# A minibinder against bacterial NrdH-redoxin

The starting design is an 87-residue minibinder that rests on NrdH-redoxin, a small bacterial redox protein, mainly through two helices and a loop. All structures and outcomes here are computed predictions, and none has been tested in the laboratory.

Target sequence: MATAKKKQPRVIIFTTPTCTYCRAAKRYLRQRGIRFKDVDVSRDPAAARDMVRRSGQSGVPVLDIGGKIVVGFNREKIDRLLGLK

Starting binder sequence: SSSFKYLSKEELEAIVEKVVNSEDFKNLKYNGDFKSMKKEEKIILKTIKKLSPDGKLMKAYLKDDDAQGYIMLKAVDAAEALKAARN

Modelled complex:
Amino acid sequence: MATAKKKQPRVIIFTTPTCTYCRAAKRYLRQRGIRFKDVDVSRDPAAARDMVRRSGQSGVPVLDIGGKIVVGFNREKIDRLLGLK
Amino acid sequence: SSSFKYLSKEELEAIVEKVVNSEDFKNLKYNGDFKSMKKEEKIILKTIKKLSPDGKLMKAYLKDDDAQGYIMLKAVDAAEALKAARN
Repeated sequence: MATAKKKQPRVIIFTTPTCTYCRAAKRYLRQRGIRFKDVDVSRDPAAARDMVRRSGQSGVPVLDIGGKIVVGFNREKIDRLLGLK
Repeated sequence: SSSFKYLSKEELEAIVEKVVNSEDFKNLKYNGDFKSMKKEEKIILKTIKKLSPDGKLMKAYLKDDDAQGYIMLKAVDAAEALKAARN
């Protein structure tokens, strides 16, 4: 990435190794050219606690898009927060 | 599109076509919550079982992380298109 023009918001996806819809969500983000950090909560207890505190539940995927939480692979909400329609 | 370890592209497309044309899928109301994700995944697994009476396709699917992601995403895309068409 050579320039910072037209920045996407920061994207974090909270996942586990066995989460099929996490794989779908990551594939979608890659398909759309969205950079993201994959946080495996099965290996990071502090991240798991943060996810539960911020989302109100313990299931994955959970996405943090510019500080806003999306529970589950909710395409409409993800697209809105990323400006993808 | 040839990065799938255990399933061919032809097998993936056959699964997707059968899923999105099923009656259960046509009645699916997908919104990304865990309930609707579970319903969609159930339809996908049921479809693979029907296409795989000897269990080989199911075994390959369960081992192929990229294929799982591909099929799930394609099904979500189709569900979103159905929702848009209803409005």

The binder's helix 5 lies along the target helix bearing Thr20, Tyr21, Arg23, Arg27 and Tyr28, and reaches on to Phe73 and Arg75. Binder helix 3 meets target Tyr21 and the loops around Pro61 and Gly72. The binder loop leading into helix 3 hydrogen-bonds to target Phe73 and Asn74. Each mutant carries a single replacement in the binder and is compared with the running best, initially the starting design.

## Helix 5 and the binder's periphery

Asp66 to Tyr changes a helix 5 residue that only grazes target Arg27. The mutant is far less likely to bind, by the model, and is set aside. The tyrosine packs against Arg27 and hydrogen-bonds to it, but binder Phe4 loses its own contact with that arginine. Giving up a negative charge near Arg27, or displacing Phe4, may cost more than the new contacts return.

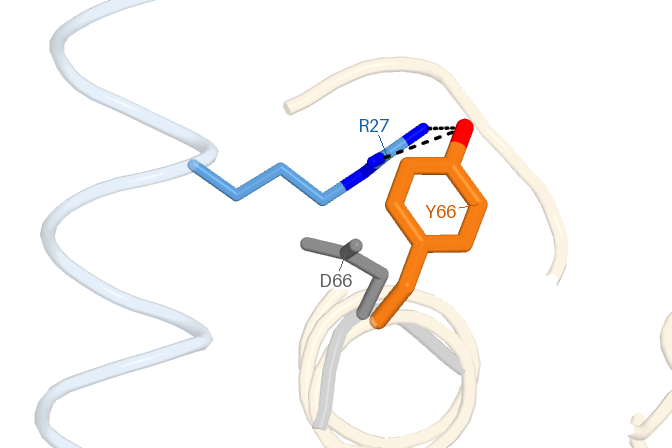
Asp66 to Tyr beside target Arg27, with the old side chain gray, the new one orange and target residues blue. Each close-up shows one of several predicted models, with close polar atoms joined by dashes; only those that persist from model to model count as bonds in the text.

Ser22 to Thr adds a methyl group at a binder loop position with no lasting contact with the target. The calculation has no real preference between the two, and serine stays. Threonine makes no steady contact either, as might be expected of a small change away from the interface.

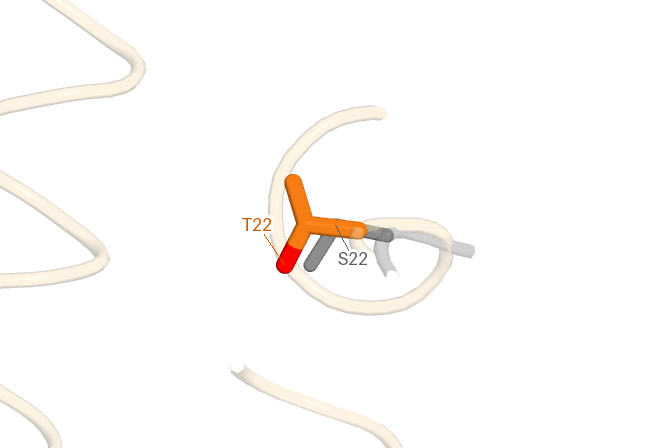
Ser22 to Thr, with no target residue near enough to draw.

Asp77 to Tyr, in helix 5, removes a salt bridge to target Arg75. This mutant is favored by the calculation and becomes the running best. The ring packs against target Tyr28 and Arg75, and the residue hydrogen-bonds to target Gln31. Binder Glu80 now forms a salt bridge with Arg75. The likely benefit is that the arginine keeps an acidic partner while the tyrosine covers surface that a short aspartate cannot reach.

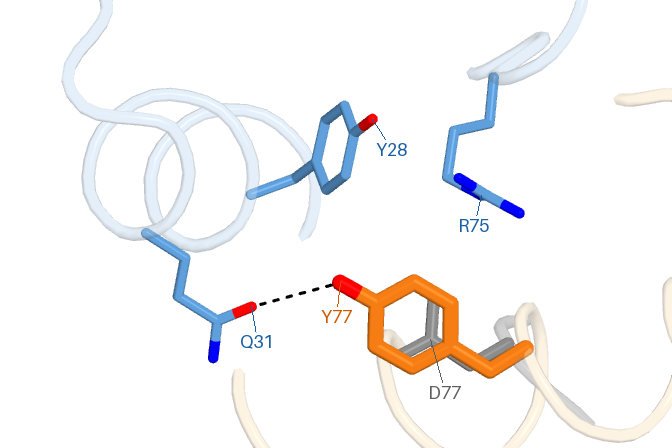
Asp77 to Tyr with target Tyr28, Gln31 and Arg75.

Gly69 to Trp puts the largest side chain where helix 5 just brushes target Arg23, Ala24 and Arg27. The calculation strongly disfavors it, and glycine is retained. Tryptophan packs on all three residues, yet binder Phe4 and Tyr70 both lose Arg27, and binder Glu41 loses its hydrogen bond to target Thr20. The helices probably approach too closely here to admit a ring without disturbing the surrounding contacts.

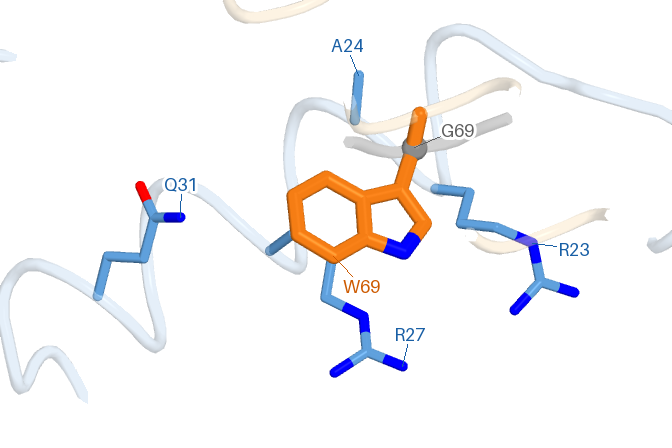
Gly69 to Trp with target Arg23, Ala24, Arg27 and Gln31.

Leu73 to Asn alters a helix 5 side chain that packs against target Arg27, Tyr28 and Phe73. By the model, binding becomes much less likely, so leucine stays. Asparagine only skims these residues and their neighbors, and binder Tyr77 loses both its packing on Tyr28 and its hydrogen bond to Gln31. A polar amide seems a poor filler for this largely nonpolar patch, and the leucine may also help seat the tyrosine one turn away.

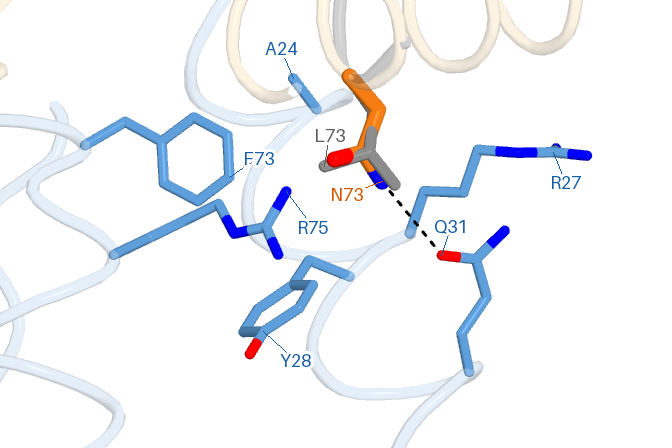
Leu73 to Asn among target Ala24, Arg27, Tyr28, Gln31, Phe73 and Arg75.

Ser3 to Tyr falls in the binder's N-terminal loop, where the serine has no steady partner on the target. The mutant is about as likely to bind as the running best, by the model, and is not carried forward. The tyrosine finds no partner either. Binder Glu41 gains packing against target Thr20 and Tyr21, with no evident effect on the outcome.

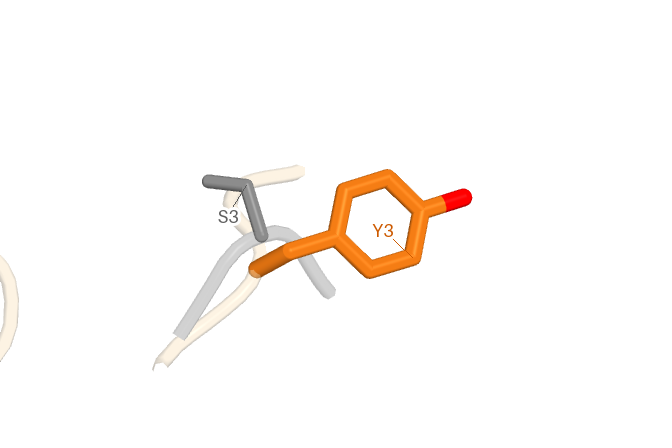
Ser3 to Tyr, with no target residue close enough to show.

## Helix 3, its lead-in loop and the adjoining face of helix 5

Lys42 to Arg keeps the positive charge at a helix 3 position that makes no regular contact with the target. The replacement is disfavored by the calculation and is dropped. Arginine also stays clear of the target, so the contacts do not explain this result.

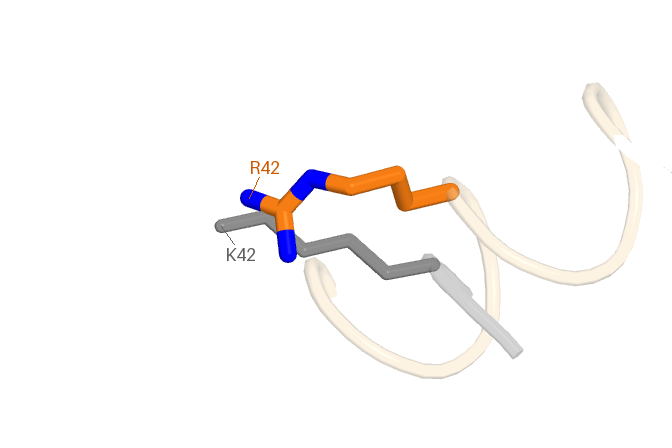
Lys42 to Arg, with no target residue within drawing range.

Glu40 to Gln neutralizes a helix 3 side chain that packs on target Tyr21 and hydrogen-bonds to it. The model finds the mutant more likely to bind, and it becomes the running best, now carrying both Gln40 and Tyr77. Glutamine keeps both interactions. Binder Glu41 gains packing on target Thr20 and binder Val76 on Tyr21, while the backbone hydrogen bonds from binder Met37 and Glu41 to Tyr21 disappear. A neutral amide may be easier to bury beside the ring than a carboxylate, while offering the same reach and still forming a hydrogen bond.

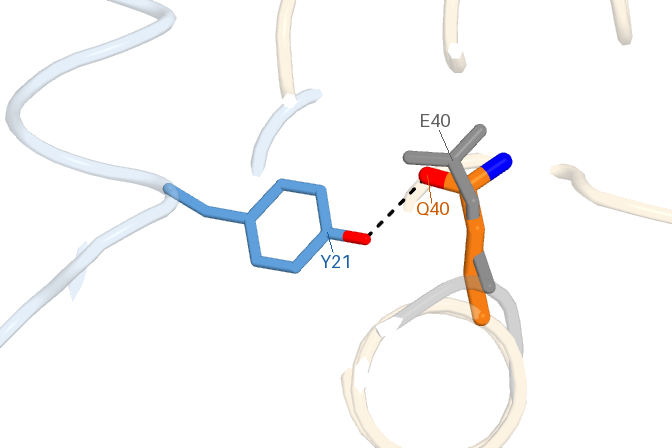
Glu40 to Gln beside target Tyr21.

Gly32 to Ile adds a branched side chain in the binder loop, at a residue that hydrogen-bonds backbone to backbone with target Phe73. By the model, this mutant is less likely to bind, and glycine stays. Isoleucine packs on target Gly72 and Asn74, but the backbone bond is gone, as is the bond from binder Tyr30 to the Phe73 backbone. Binder Glu41 and Gln68 lose packing on target Thr20, although helix 5 gains some on target Arg23 and Ala24. Glycine probably allows the loop the shape and close approach that backbone pairing requires.

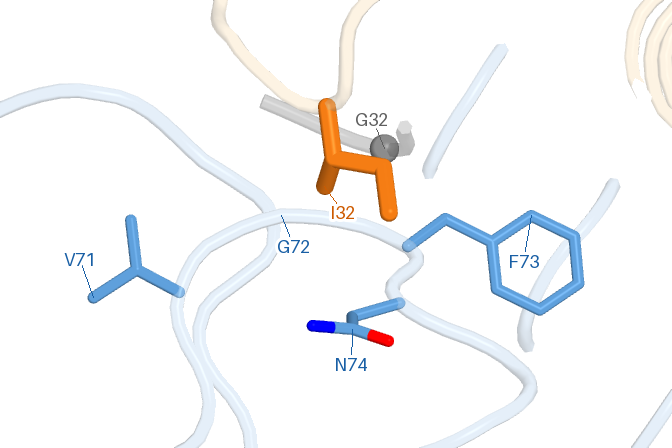
Gly32 to Ile with target Val71, Gly72, Phe73 and Asn74.

Gly69 to Ala adds just a methyl group where helix 5 lightly touches target Arg23, Ala24 and Arg27. The calculation disfavors the mutant, and it is not kept. Alanine packs on both arginines, and binder Lys83 gains a salt bridge to target Glu76. However, binder Phe4 loses Arg27 and binder Val76 loses target Tyr21. Alanine usually stabilizes a helix better than glycine does, so the result suggests that space is too tight even for a methyl.

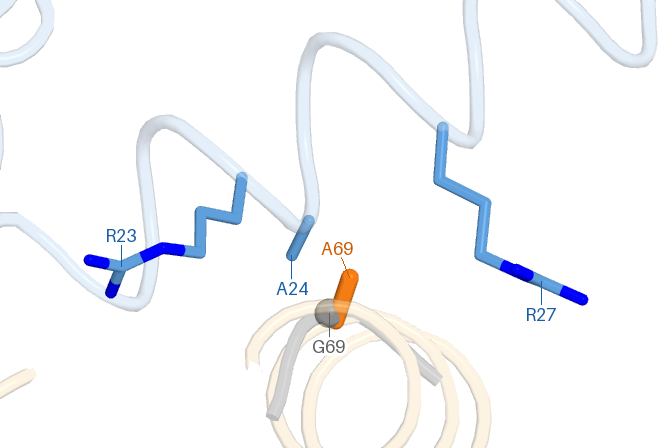
Gly69 to Ala with target Arg23, Ala24 and Arg27.

Val76 to Leu lengthens a helix 5 side chain that rests on target Tyr21 and Phe73. The mutant is heavily disfavored by the calculation, leaving valine in place. Leucine keeps Phe73 but trades Tyr21 for target Arg75, and binder Met37 loses its contact with target Pro61. Both side chains are hydrophobic, so shape is the likely problem: the longer one may not fit against the two rings without unsettling nearby packing.

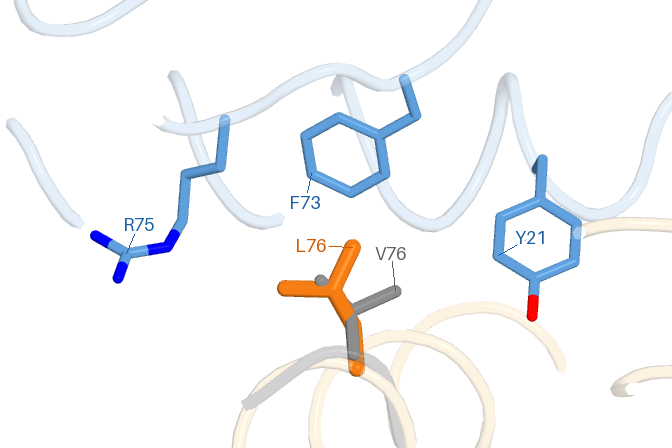
Val76 to Leu with target Tyr21, Phe73 and Arg75.

Phe34 to Leu removes a helix 3 ring that spreads over target Gln57, Gly59, Val60, Val71 and Gly72. The likelihood of binding is essentially unchanged, by the model, and the running best keeps phenylalanine. Leucine packs only on Gly59 and Val71. A smaller hydrophobic group apparently suffices here, so the breadth of the ring's contacts may overstate its contribution.

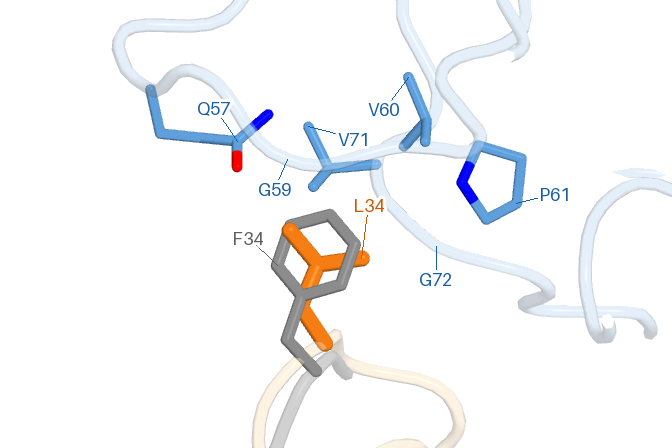
Phe34 to Leu with target Gln57, Gly59, Val60, Pro61, Val71 and Gly72.

Met37 to Arg introduces a charge where helix 3 packs into target Tyr21, Pro61, Gly72 and Phe73. The model rates this mutant far less likely to bind, and methionine is retained. Arginine holds on to Tyr21 alone. Binder Tyr30 and Gly32 lose their hydrogen bonds to the Phe73 backbone and binder Phe34 loses target Gly59, though binder Met72 gains target Ala24. This nonpolar pocket probably cannot accommodate a guanidinium group, and the mismatch seems to loosen the adjacent loop too.

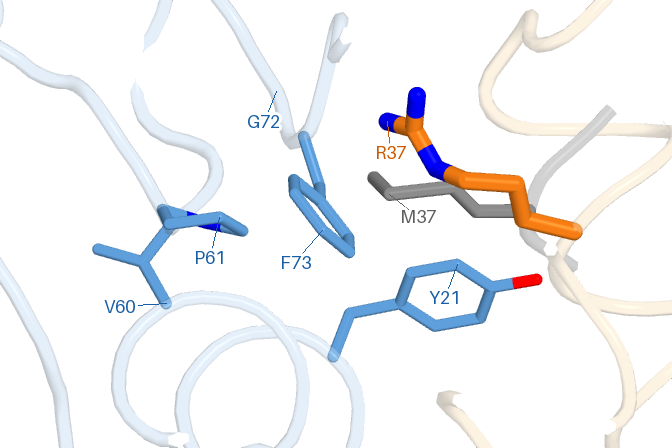
Met37 to Arg with target Tyr21, Val60, Pro61, Gly72 and Phe73.

## Polar positions and the helix-to-helix contact

Glu41 to Gln takes the charge off a helix 3 residue that packs on target Thr20 and hydrogen-bonds to it. This replacement is disfavored by the calculation, so glutamate stays. Glutamine preserves the hydrogen bond but not the packing, while binder Met37 regains its backbone bond to target Tyr21. Thr20 lies near the start of a target helix, where negative charge is often welcome, which could explain why an amide serves less well here than at binder position 40.

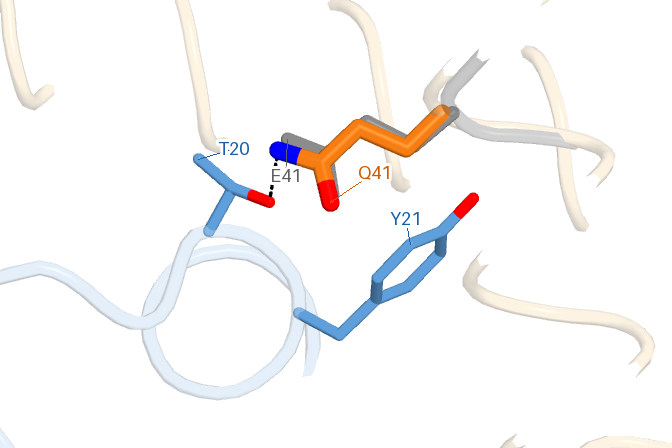
Glu41 to Gln with target Thr20 and Tyr21.

Lys18 to Glu reverses a charge in binder helix 1, at a position with no persistent target contact. The calculation neither favors nor disfavors the mutant, and it is not adopted. Glutamate likewise makes no steady contact and is presumably too remote for its charge to matter much.

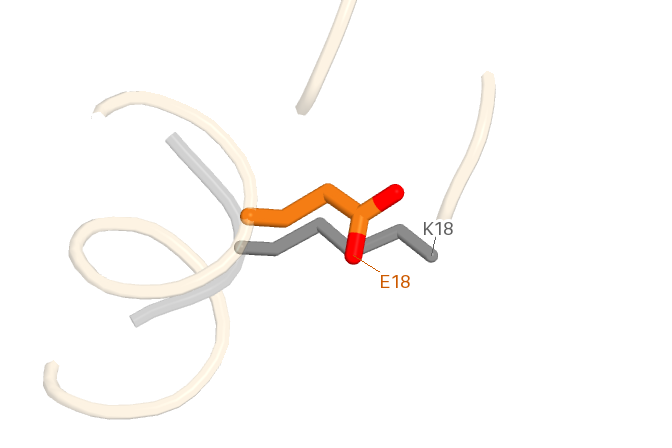
Lys18 to Glu, with no target residue near enough to appear.

Glu41 to Lys reverses the charge of the binder residue that packs against and hydrogen-bonds to target Thr20. Binding is much less likely, by the model, and the mutant is discarded. The model cannot place this binder on the target with confidence, so no new contacts can be described. The decline from acid to amide to base is consistent with a preference for negative charge beside this arginine-rich target helix.

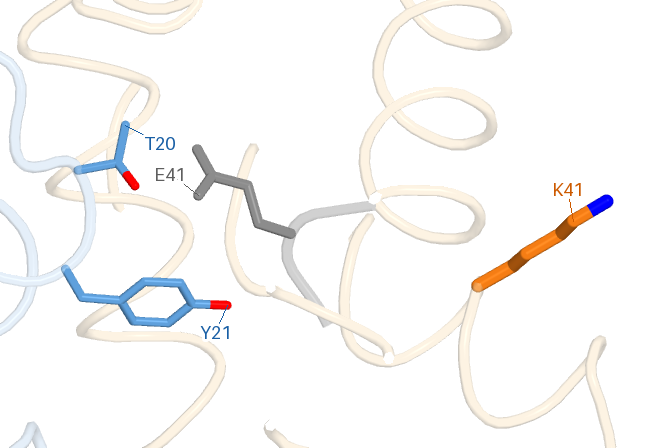
Glu41 to Lys, laid onto the running best's pose, with target Thr20 and Tyr21.

Gln40 to Val shortens the helix 3 side chain that lies against target Tyr21 and hydrogen-bonds to it. The calculation disfavors this mutant, and glutamine remains. Valine has no steady target contact. Binder Glu41 takes up packing and hydrogen bonding with Tyr21 but loses its packing on target Thr20. Binder Met72 gains target Ala24, while binder Met37 loses target Pro61 and binder Gly32 loses its backbone bond to target Phe73. Removing the charge at position 40 is evidently not enough: length and a polar tip seem to matter as well.

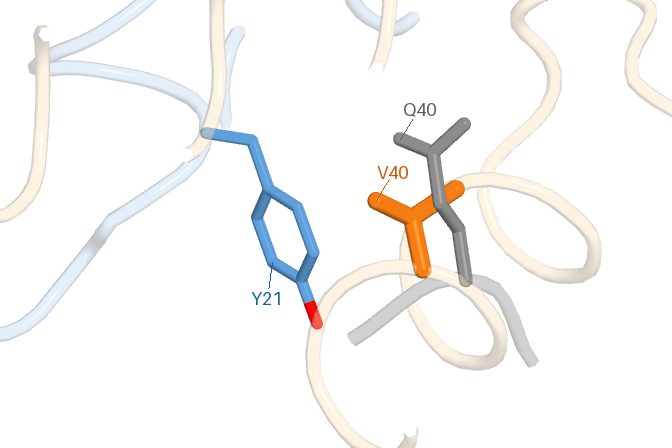
Gln40 to Val beside target Tyr21.

Gly69 to Gln places a flexible polar side chain where helix 5 skims target Arg23, Ala24 and Arg27. The mutant is strongly disfavored by the calculation and is not kept. Glutamine packs on all three, but binder Phe4 and Tyr70 lose Arg27, and binder Glu41 loses its packing on target Thr20. Every side chain tried here costs Phe4 its contact, and the two larger ones fare worse than alanine, which points to crowding as the common cause.

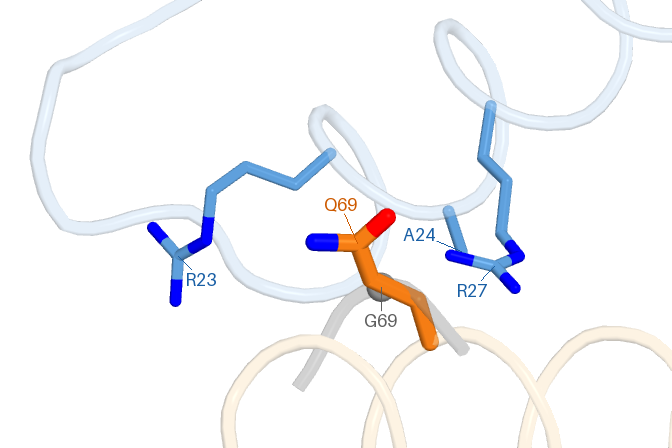
Gln in place of Gly69, with target Arg23, Ala24 and Arg27.

## The final design and what the target wants

The best design overall carries two replacements, Asp77 to Tyr and Glu40 to Gln. By the model, it is far more likely to bind than the starting design, and its interface is predicted with confidence.

Final binder sequence: SSSFKYLSKEELEAIVEKVVNSEDFKNLKYNGDFKSMKKQEKIILKTIKKLSPDGKLMKAYLKDDDAQGYIMLKAVYAAEALKAARN

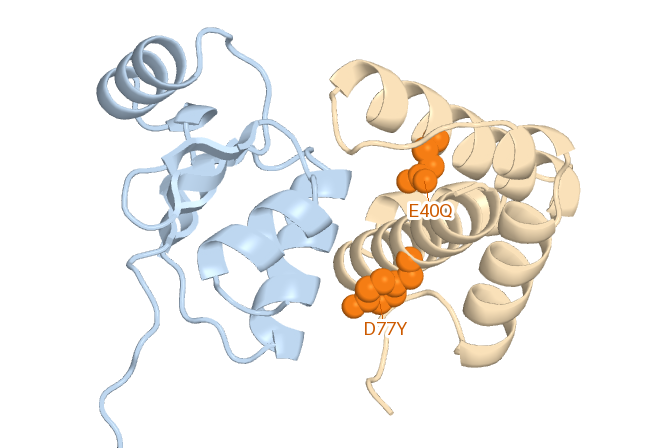
The whole final complex, with the target pale blue, the binder pale orange and the side chains that differ from the start as orange spheres.

The predictions favor a closely fitted hydrophobic center, with binder Met37, Leu73 and Val76 covering the surface around target Tyr21, Tyr28, Pro61 and Phe73. Binder position 34 is more forgiving, accepting leucine or phenylalanine. They also favor glycine at binder position 32, where the loop pairs with the target backbone, and at position 69, where the helices pass closely.

Around that center, the predictions favor a long neutral amide at binder position 40 for target Tyr21 and an acid at position 41 for target Thr20. They prefer tyrosine at position 77, against target Tyr28, Gln31 and Arg75, with binder Glu80 supplying the salt bridge to Arg75.

On this computed evidence, the things to avoid are charge at binder position 37, a polar group at 73, extra length at 76, a base at 41 and added bulk at 32, 66 or 69. Changes away from the interface bring no predicted gain, and new contacts at one residue often count for little when its neighbors lose theirs.